# Minibinder variants against a GIY-YIG domain-containing protein

The target is a GIY-YIG domain-containing protein from a Gammaproteobacteria bacterium.

Target sequence: MSQQRWFVYIIRAADHSLYTGISTDVDRRFEQHGAGKGAKYLKGRSPIKLVFEQEIGEHGDALRLEHWVKQQPKHIKEEIVSRQVVLAY

Starting binder: MKLLHKIKDKDLIIEFYENDDGSYAGYIKGEGDDVEFPVLMPPDVVEIEDGDVKKLIKAQLKTVKKEIKKTKNDKKKLKLLKKFKKLAKKIIKQ

Backbone model:
């Protein structure tokens, strides 16, 4: 009875933009993005850097949190990253 | 961002702010250790009217309990979070 733990993460692209995602294995997903096998948004925006990561647990909570973070203005996303804010769920 | 509440107990400071989208930010600070634990609470995590401090404390405490379980090697963070937990439980019971 394996429980997969979902994470929310944020990536800084070369153009200074922020990309939000979720994964059960952030390191593997980050490698996929860096190899051009991940999100289309990140293609051509190398180098990329992982700048935020938080373990959430349940997939539904991670999805809900991902959606909310994506809706935030850039300055809020920057604050999450710069202060390493913990997201309540 | 609007300050709603500030609580100080010795070297422990707790601040709550309200954001324009109905989310809340809670900051747990230790003056002596220069340590901070910021929590952002999306709108669906806490539903309150009039900035009810007990409900904010309850929501923040839920996150703090999870962080205590995850935190192994950061004594300053653990000390801060455990101090908050004790104070929060007292405030909730009032």
């Amino acid at each position: 009875m394996s429980q997969q733990r979902w994470f929310v993460y944020i990536i800084r692209a070369a153009d200074h933009s922020l990309y939000t995602g979720i994964s059960t294995d952030v390191d593997r997903r980050f490698e996929q993005h860096g190899a051009g096998k991940g999100a289309k948004y990140l293609k051509g925006r190398s180098p990329i850097k992982l700048v935020f990561e938080q373990e959430i647990g349940e997939h539904g909570d991670a999805l809900r949190l991902e959606h909310w973070v994506k809706q935030q203005p850039k300055h809020i996303k920057e604050e999450i990253v710069s202060r390493q804010v913990v997201l309540a769920y | 961002m609007k300050l709603l509440h500030k609580i100080k107990d010795k070297d422990l400071i707790i601040e709550f702010y309200e954001n324009d989208d109905g989310s809340y930010a809670g900051y747990i600070k230790g003056e002596g250790d220069d340590v901070e634990f910021p929590v952002l609470m999306p709108p669906d995590v806490v539903e309150i009217e009039d900035g009810d401090v007990k409900k904010l404390i309850k929501a923040q405490l839920k996150t703090v309990k999870k962080e205590i379980k995850k935190t192994k090697n950061d004594k300053k963070k653990l000390k801060l979070l455990k101090k908050f937990k004790k104070l929060a439980k007292k405030i909730i019971k009032q």

All structures and binding outcomes here are computed predictions, with no experimental measurement behind them.

## 1. Positions 36 and 42

The parent, meaning the best design so far, is initially the starting binder. This variant changes E to G at position 36 and P to E at position 42. Binder E36, on strand 4, forms a salt bridge with target R83, while P42, in the following loop, rests against target W68 and A88.

The pair is predicted to be very harmful and is dropped. The model finds no reliable pose, so new contacts cannot be assigned. Losing the salt bridge or placing a charge against nonpolar residues could each be responsible.

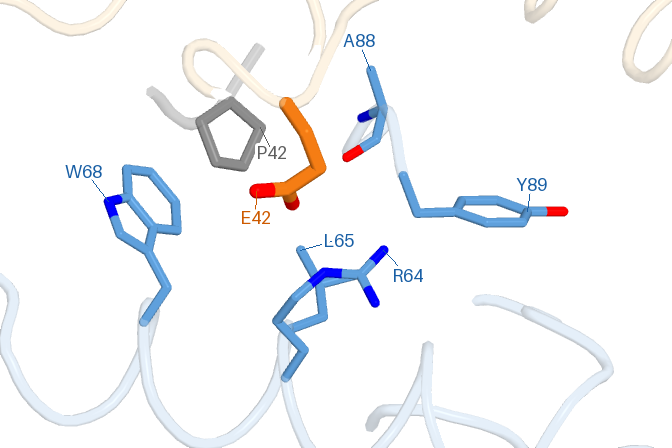
P to E at position 42, laid onto the parent's pose near target R64, W68, A88 and Y89, with the old side chain gray, the new one orange and target residues blue. Throughout, dashed lines are the polar contacts of just the one model drawn; a bond that most other predictions lack is treated as absent in the text.

## 2. Positions 41 and 43

The edits are M to F at position 41 and P to E at position 43. In the parent, M41 lies against target A88 and P43 against target W68.

By the model, this variant is far less likely to bind, and the parent stays. Its placement is uncertain. A stiff phenyl ring may not fit where methionine can bend, and glutamate is a poor substitute for a proline ring on tryptophan.

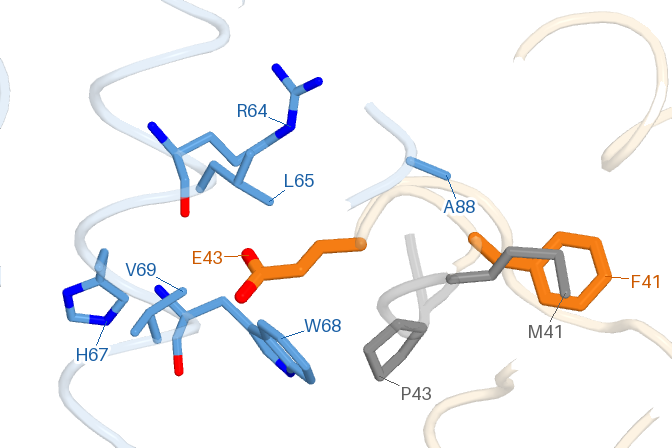
M to F at position 41 and P to E at position 43, laid onto the parent's pose near target H67, W68 and A88.

## 3. Positions 27, 36, 42 and 70

This variant has Y to F at position 27, E to Q at 36, P to D at 42 and K to P at 70. Binder Y27, on strand 3, hydrogen-bonds to target E79 and leans on R83. E36 pairs with target R83, P42 contacts W68 and A88, and K70, in helix 1, hydrogen-bonds to the backbone of target E55.

The set is predicted to be severely harmful and is discarded. No dependable complex emerges. Possible causes include the lost hydroxyl at 27, the lost charge at 36, an acid beside a nonpolar patch and a proline within a helix.

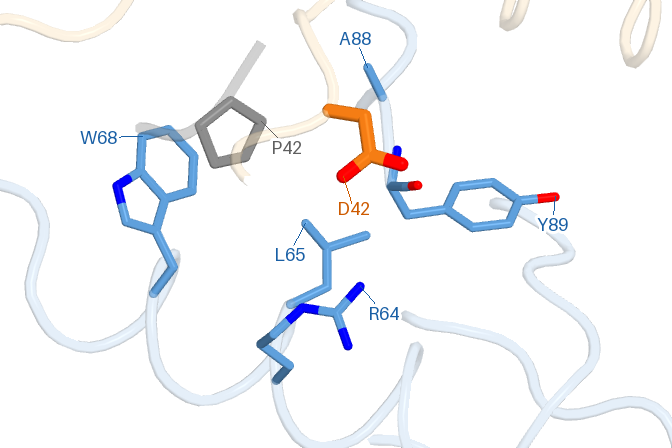
P to D at position 42, overlaid on the parent's pose beside target R64, W68, A88 and Y89.

## 4. Positions 23, 38, 43 and 44

The binder takes S to W at position 23, P to F at 38, P to L at 43 and D to T at 44. S23 grazes target W68, and P43 sits on it. P38 contacts target V85 and shares a backbone hydrogen bond with V86, while D44 forms a salt bridge with target R64.

Binding becomes much less likely, by the model, so nothing is kept. With no trustworthy pose, one can only infer that the larger side chains crowd the interface or that the loop misses its acid.

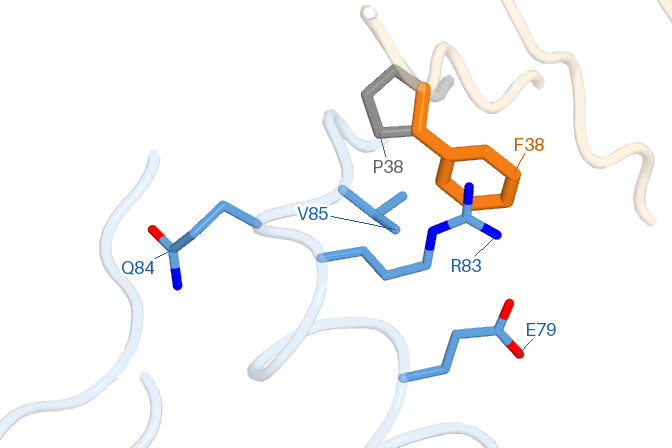
P to F at position 38, overlaid on the parent's pose near target E79, R83, Q84 and V85.

## 5. Positions 36, 37, 40 and 42

The edits are E to K at position 36, F to Y at 37, L to V at 40 and P to M at 42. Binder E36 pairs with target R83, F37 lies on V86, and P42 on W68 and A88. L40 nestles among target W68, I80, V85 and L87, with backbone hydrogen bonds to V86 and A88.

The combination is predicted to be very harmful, and the parent stands. The model cannot place it with confidence. Lysine may repel target R83, and valine may be too short for the leucine's hydrophobic site, though neither edit is isolated.

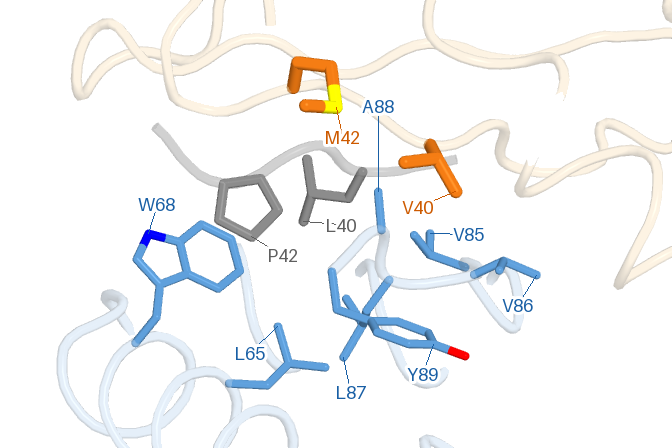
L to V at position 40 and P to M at position 42, laid onto the parent's pose near target W68, V85, L87 and A88.

## 6. Positions 27, 36, 37 and 42

This variant combines Y to F at position 27, E to N at 36, F to W at 37 and P to R at 42. The old residues touch target E79 and R83 (Y27), R83 (E36), V86 (F37), and W68 and A88 (P42).

By the model it is far less likely to bind, and it is set aside. The pose is again unreliable. Weaker polar pairing at 27 and 36 could matter, as could the extra bulk at 37 and 42.

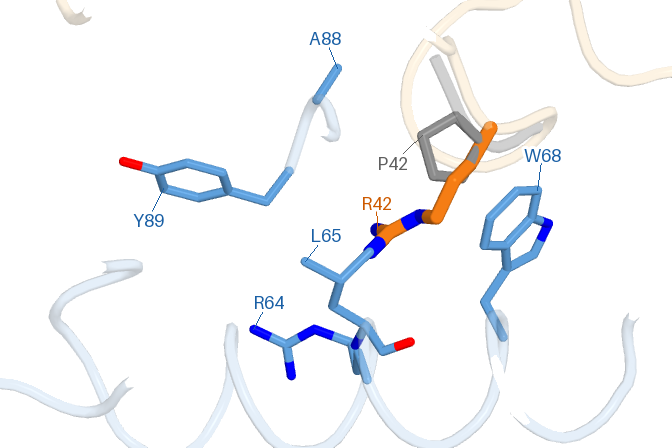
P to R at position 42, with target R64, L65, W68, A88 and Y89.

## 7. Positions 27, 38, 42 and 70

Here the edits are Y to E at position 27, P to W at 38, P to I at 42 and K to I at 70. Binder Y27 meets target E79 and R83, P38 meets V85 and V86, P42 meets W68 and A88, and K70 reaches the E55 backbone.

These are predicted to be strongly harmful together and are not retained. No firm pose results. Glutamate at 27 may repel target E79. Charged and hydrophobic replacements of binder P42 have now both fared badly, which could reflect a need for proline's rigidity, but other edits always accompany them.

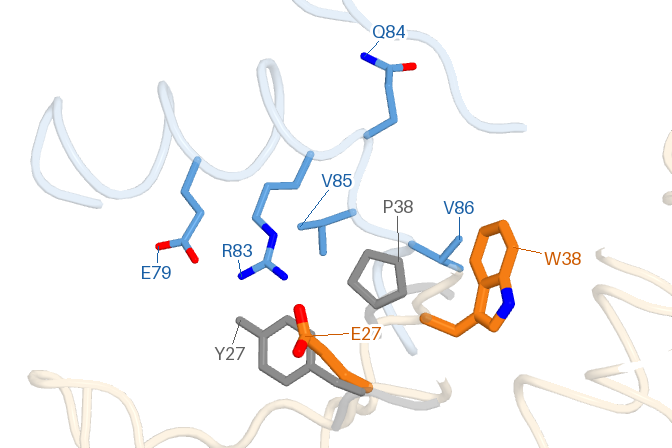
Y to E at position 27 and P to W at position 38, laid onto the parent's pose near target E79, R83, V85 and V86.

## 8. Position 23

The only edit is S to R at position 23, on strand 3, where the binder's serine just brushes target W68.

This edit alone is predicted to be very harmful, so serine stays. The model no longer settles on a complex. Arginine often stacks well on tryptophan, but there may be too little room here, which would also fit the tryptophan substitution in variant 4. A light contact need not mean free space.

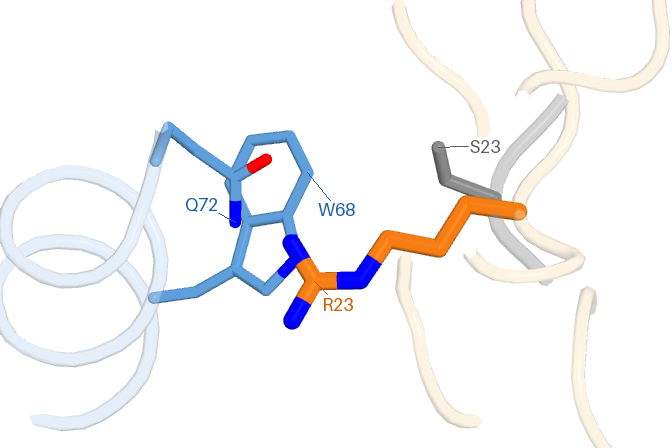
S to R at position 23, overlaid on the parent's pose beside target W68 and Q72.

## 9. Positions 36, 40, 44 and 66

The variant carries E to H at position 36, L to A at 40, D to E at 44 and K to I at 66. Binder E36 and D44 form salt bridges with target R83 and R64, respectively. L40 sits among target W68, I80, V85 and L87, and K66 both lies against target Y89 and hydrogen-bonds to it.

The model rates it much less likely to bind, and the parent is unchanged. No convincing pose appears. Alanine, like valine earlier, probably underfills the site of L40, but the other edits may contribute.

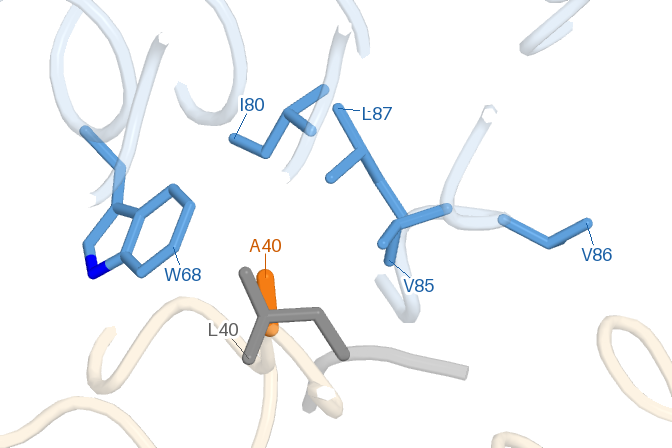
L to A at position 40, with target W68, I80, V85, V86 and L87.

## 10. Positions 29, 39, 41 and 89

The edits are K to Y at position 29, V to I at 39, M to I at 41 and K to E at 89. Binder K29 and K89 have no lasting target contact. V39 skims target V85, V86 and A88, and M41 rests on A88.

The group is predicted to be very harmful and is dropped. The placement is doubtful, leaving the cause open. Branched isoleucine may fit poorly at 41, or the lysine replacements may disturb the binder itself.

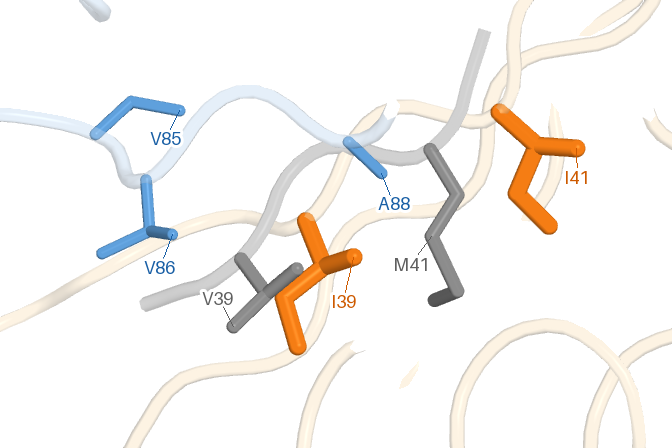
V to I at position 39 and M to I at position 41, with target V85, V86 and A88.

## 11. Positions 43 and 66

This variant changes P to F at position 43 and K to H at position 66. Binder P43 lies on target W68, and K66 contacts and hydrogen-bonds to target Y89.

It is far less likely to bind, by the model, and neither edit is kept. There is no reliable pose to inspect. Proline may shape the loop in a way that glutamate, leucine and phenylalanine cannot, although losing lysine's reach at 66 could also explain this result.

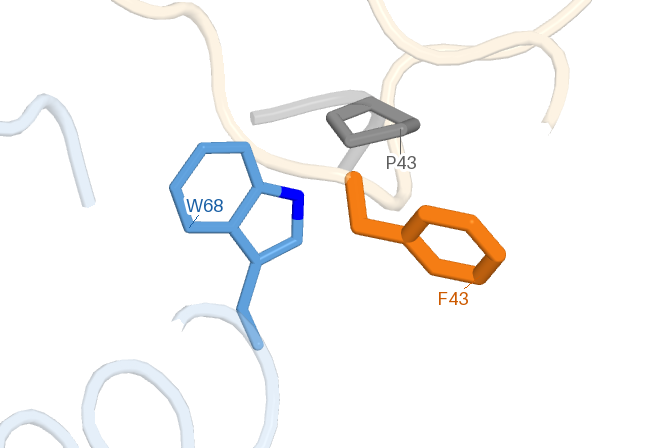
P to F at position 43, beside target W68.

## 12. Position 60

The edit is Q to M at position 60, in helix 1 of the binder. The glutamine makes no persistent contact with the target.

The change is predicted to be helpful, and this variant becomes the parent. M60 also stays clear of the target, so contacts do not explain the gain. Methionine might improve packing within the binder.

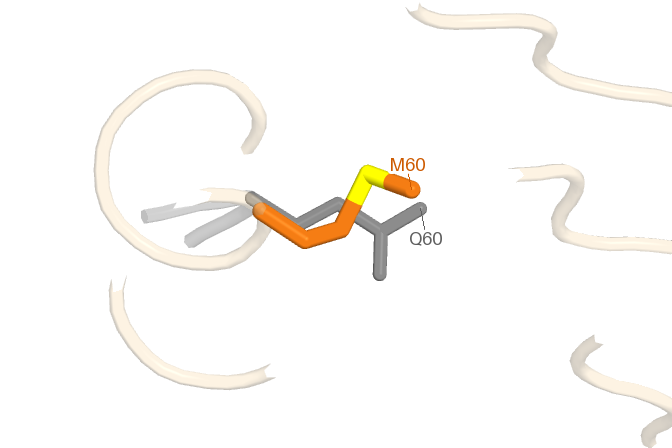
Q to M at position 60, with no target residue near enough to draw.

## 13. Positions 45 and 67

The edits are V to W at position 45 and E to K at position 67. Binder V45, in the loop after strand 4, sits against target A88 and Y89. E67, in helix 1, lightly touches target V86.

Together they are predicted to be severely harmful, so the parent remains variant 12. The model gives no dependable pose. Tryptophan may be too large for valine's place, or the charge reversal may unsettle the helix.

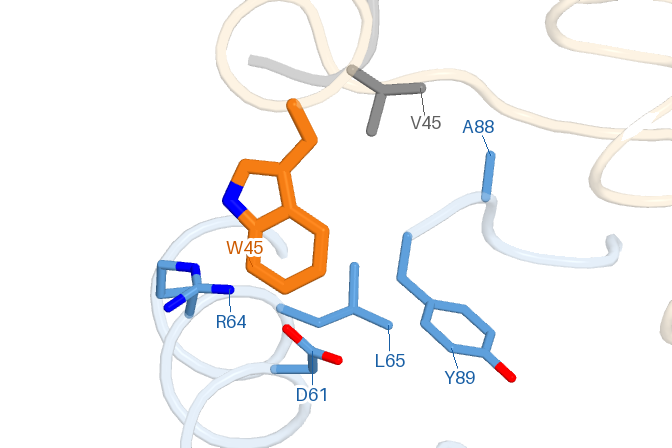
V to W at position 45, with target D61, R64, L65, A88 and Y89.

## 14. Position 36

The single edit is E to F at position 36, replacing the binder's salt-bridge partner for target R83.

By the model, the variant is less likely to bind, though the drop is milder than the earlier ones, and glutamate stays. F36 lies against target R83, while binder Y27 loses its own packing on that arginine. An aromatic contact apparently does not make up for the charge pair and the displaced tyrosine contact.

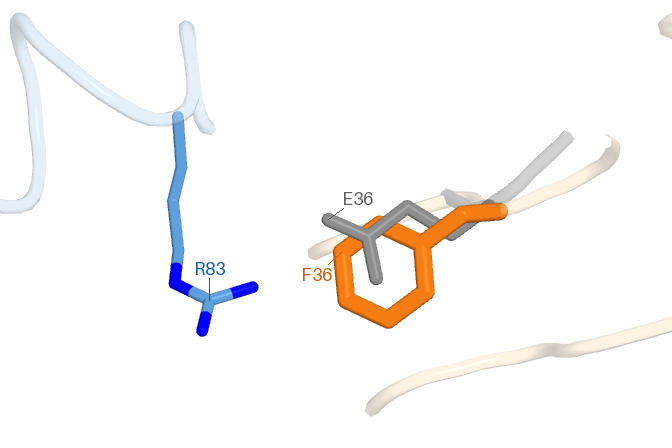
E to F at position 36, beside target R83.

## 15. Positions 18, 21, 39 and 47

This variant has E to Q at position 18, D to S at 21, V to I at 39 and E to K at 47. Binder E18 and E47 have no regular target contact. D21, in a loop, hydrogen-bonds to target W68 and Q72, and V39 skims V85, V86 and A88.

The set is predicted to be helpful and becomes the new parent. S21 keeps only the bond to target Q72, I39 grazes V86 and A88, and Q18 and K47 remain out of contact. Nearby, binder N19 now rests on target I76, and D20 hydrogen-bonds to target H75. The loop may sit better with fewer acids around it, but no single edit can be credited. Isoleucine at 39 is tolerated here, suggesting it was not the sole problem in variant 10.

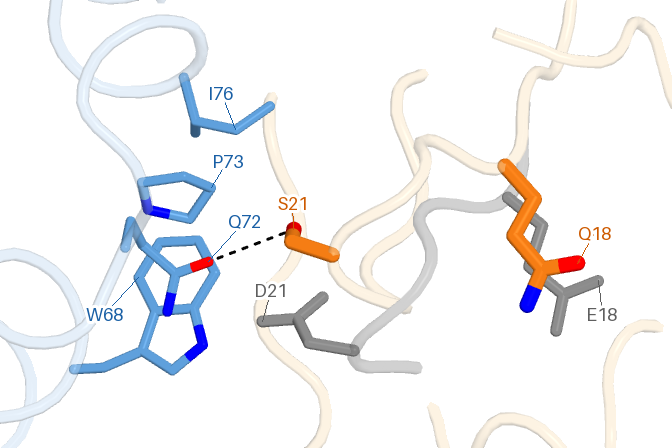
E to Q at position 18 and D to S at position 21, with target W68, Q72, P73 and I76.

## 16. Positions 3 and 53

The edits are L to K at position 3, on strand 1, and V to I at position 53, in helix 1. Neither binder residue makes a sustained target contact.

This variant is more likely to bind, by the model, and both edits are kept. The new residues also lie away from the target, so the interface offers no explanation. An effect on the binder's own fold is possible.

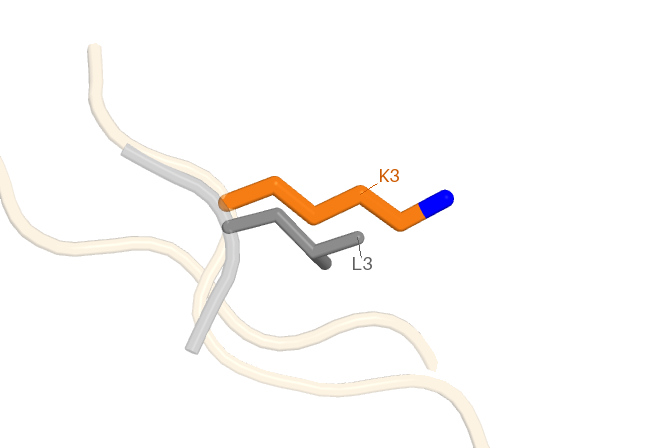
L to K at position 3, with no target residue close enough to show.

## The final design

Variant 16 is the best overall and carries the edits of variants 12, 15 and 16. By the model, it is far more likely to bind than the starting binder, and its interface is confidently predicted.

Final binder: MKKLHKIKDKDLIIEFYQNDSGSYAGYIKGEGDDVEFPILMPPDVVKIEDGDIKKLIKAMLKTVKKEIKKTKNDKKKLKLLKKFKKLAKKIIKQ

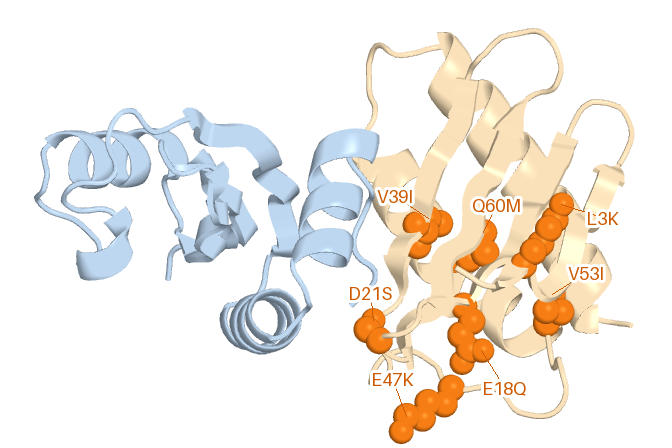
The final complex, with the target pale blue, the binder pale orange and side chains that differ from the start as orange spheres.

## What the target wants

The predictions favor a binder strand that pairs with the target's C-terminal stretch, through backbone hydrogen bonds from P38 to target V86 and from L40 to V86 and A88. Leucine at 40 fits among target W68, I80, V85 and L87. Nonpolar F37, M41 and V45 cover target V86, A88 and Y89, while the compact P42, P43 and S23 sit against W68. Support for most of these preferences comes from contacts and grouped edits.

Around this core, the model favors an acid at 36 for target R83, tyrosine at 27 for E79 and R83, and small polar residues at 19 to 21 for I76, H75 and Q72. From helix 1, the long side chains of K66, E67 and K70 reach target Y89, V86 and the E55 backbone. The starting salt bridge from binder D44 to target R64 is absent from the final interface, so it may be dispensable.

The single edits argue against arginine at 23 and phenylalanine at 36. Less directly, the predictions discourage shrinking L40, replacing the interface prolines or adding bulk at 45. Every predicted gain leaves the core intact and comes from edits at the rim or away from the target.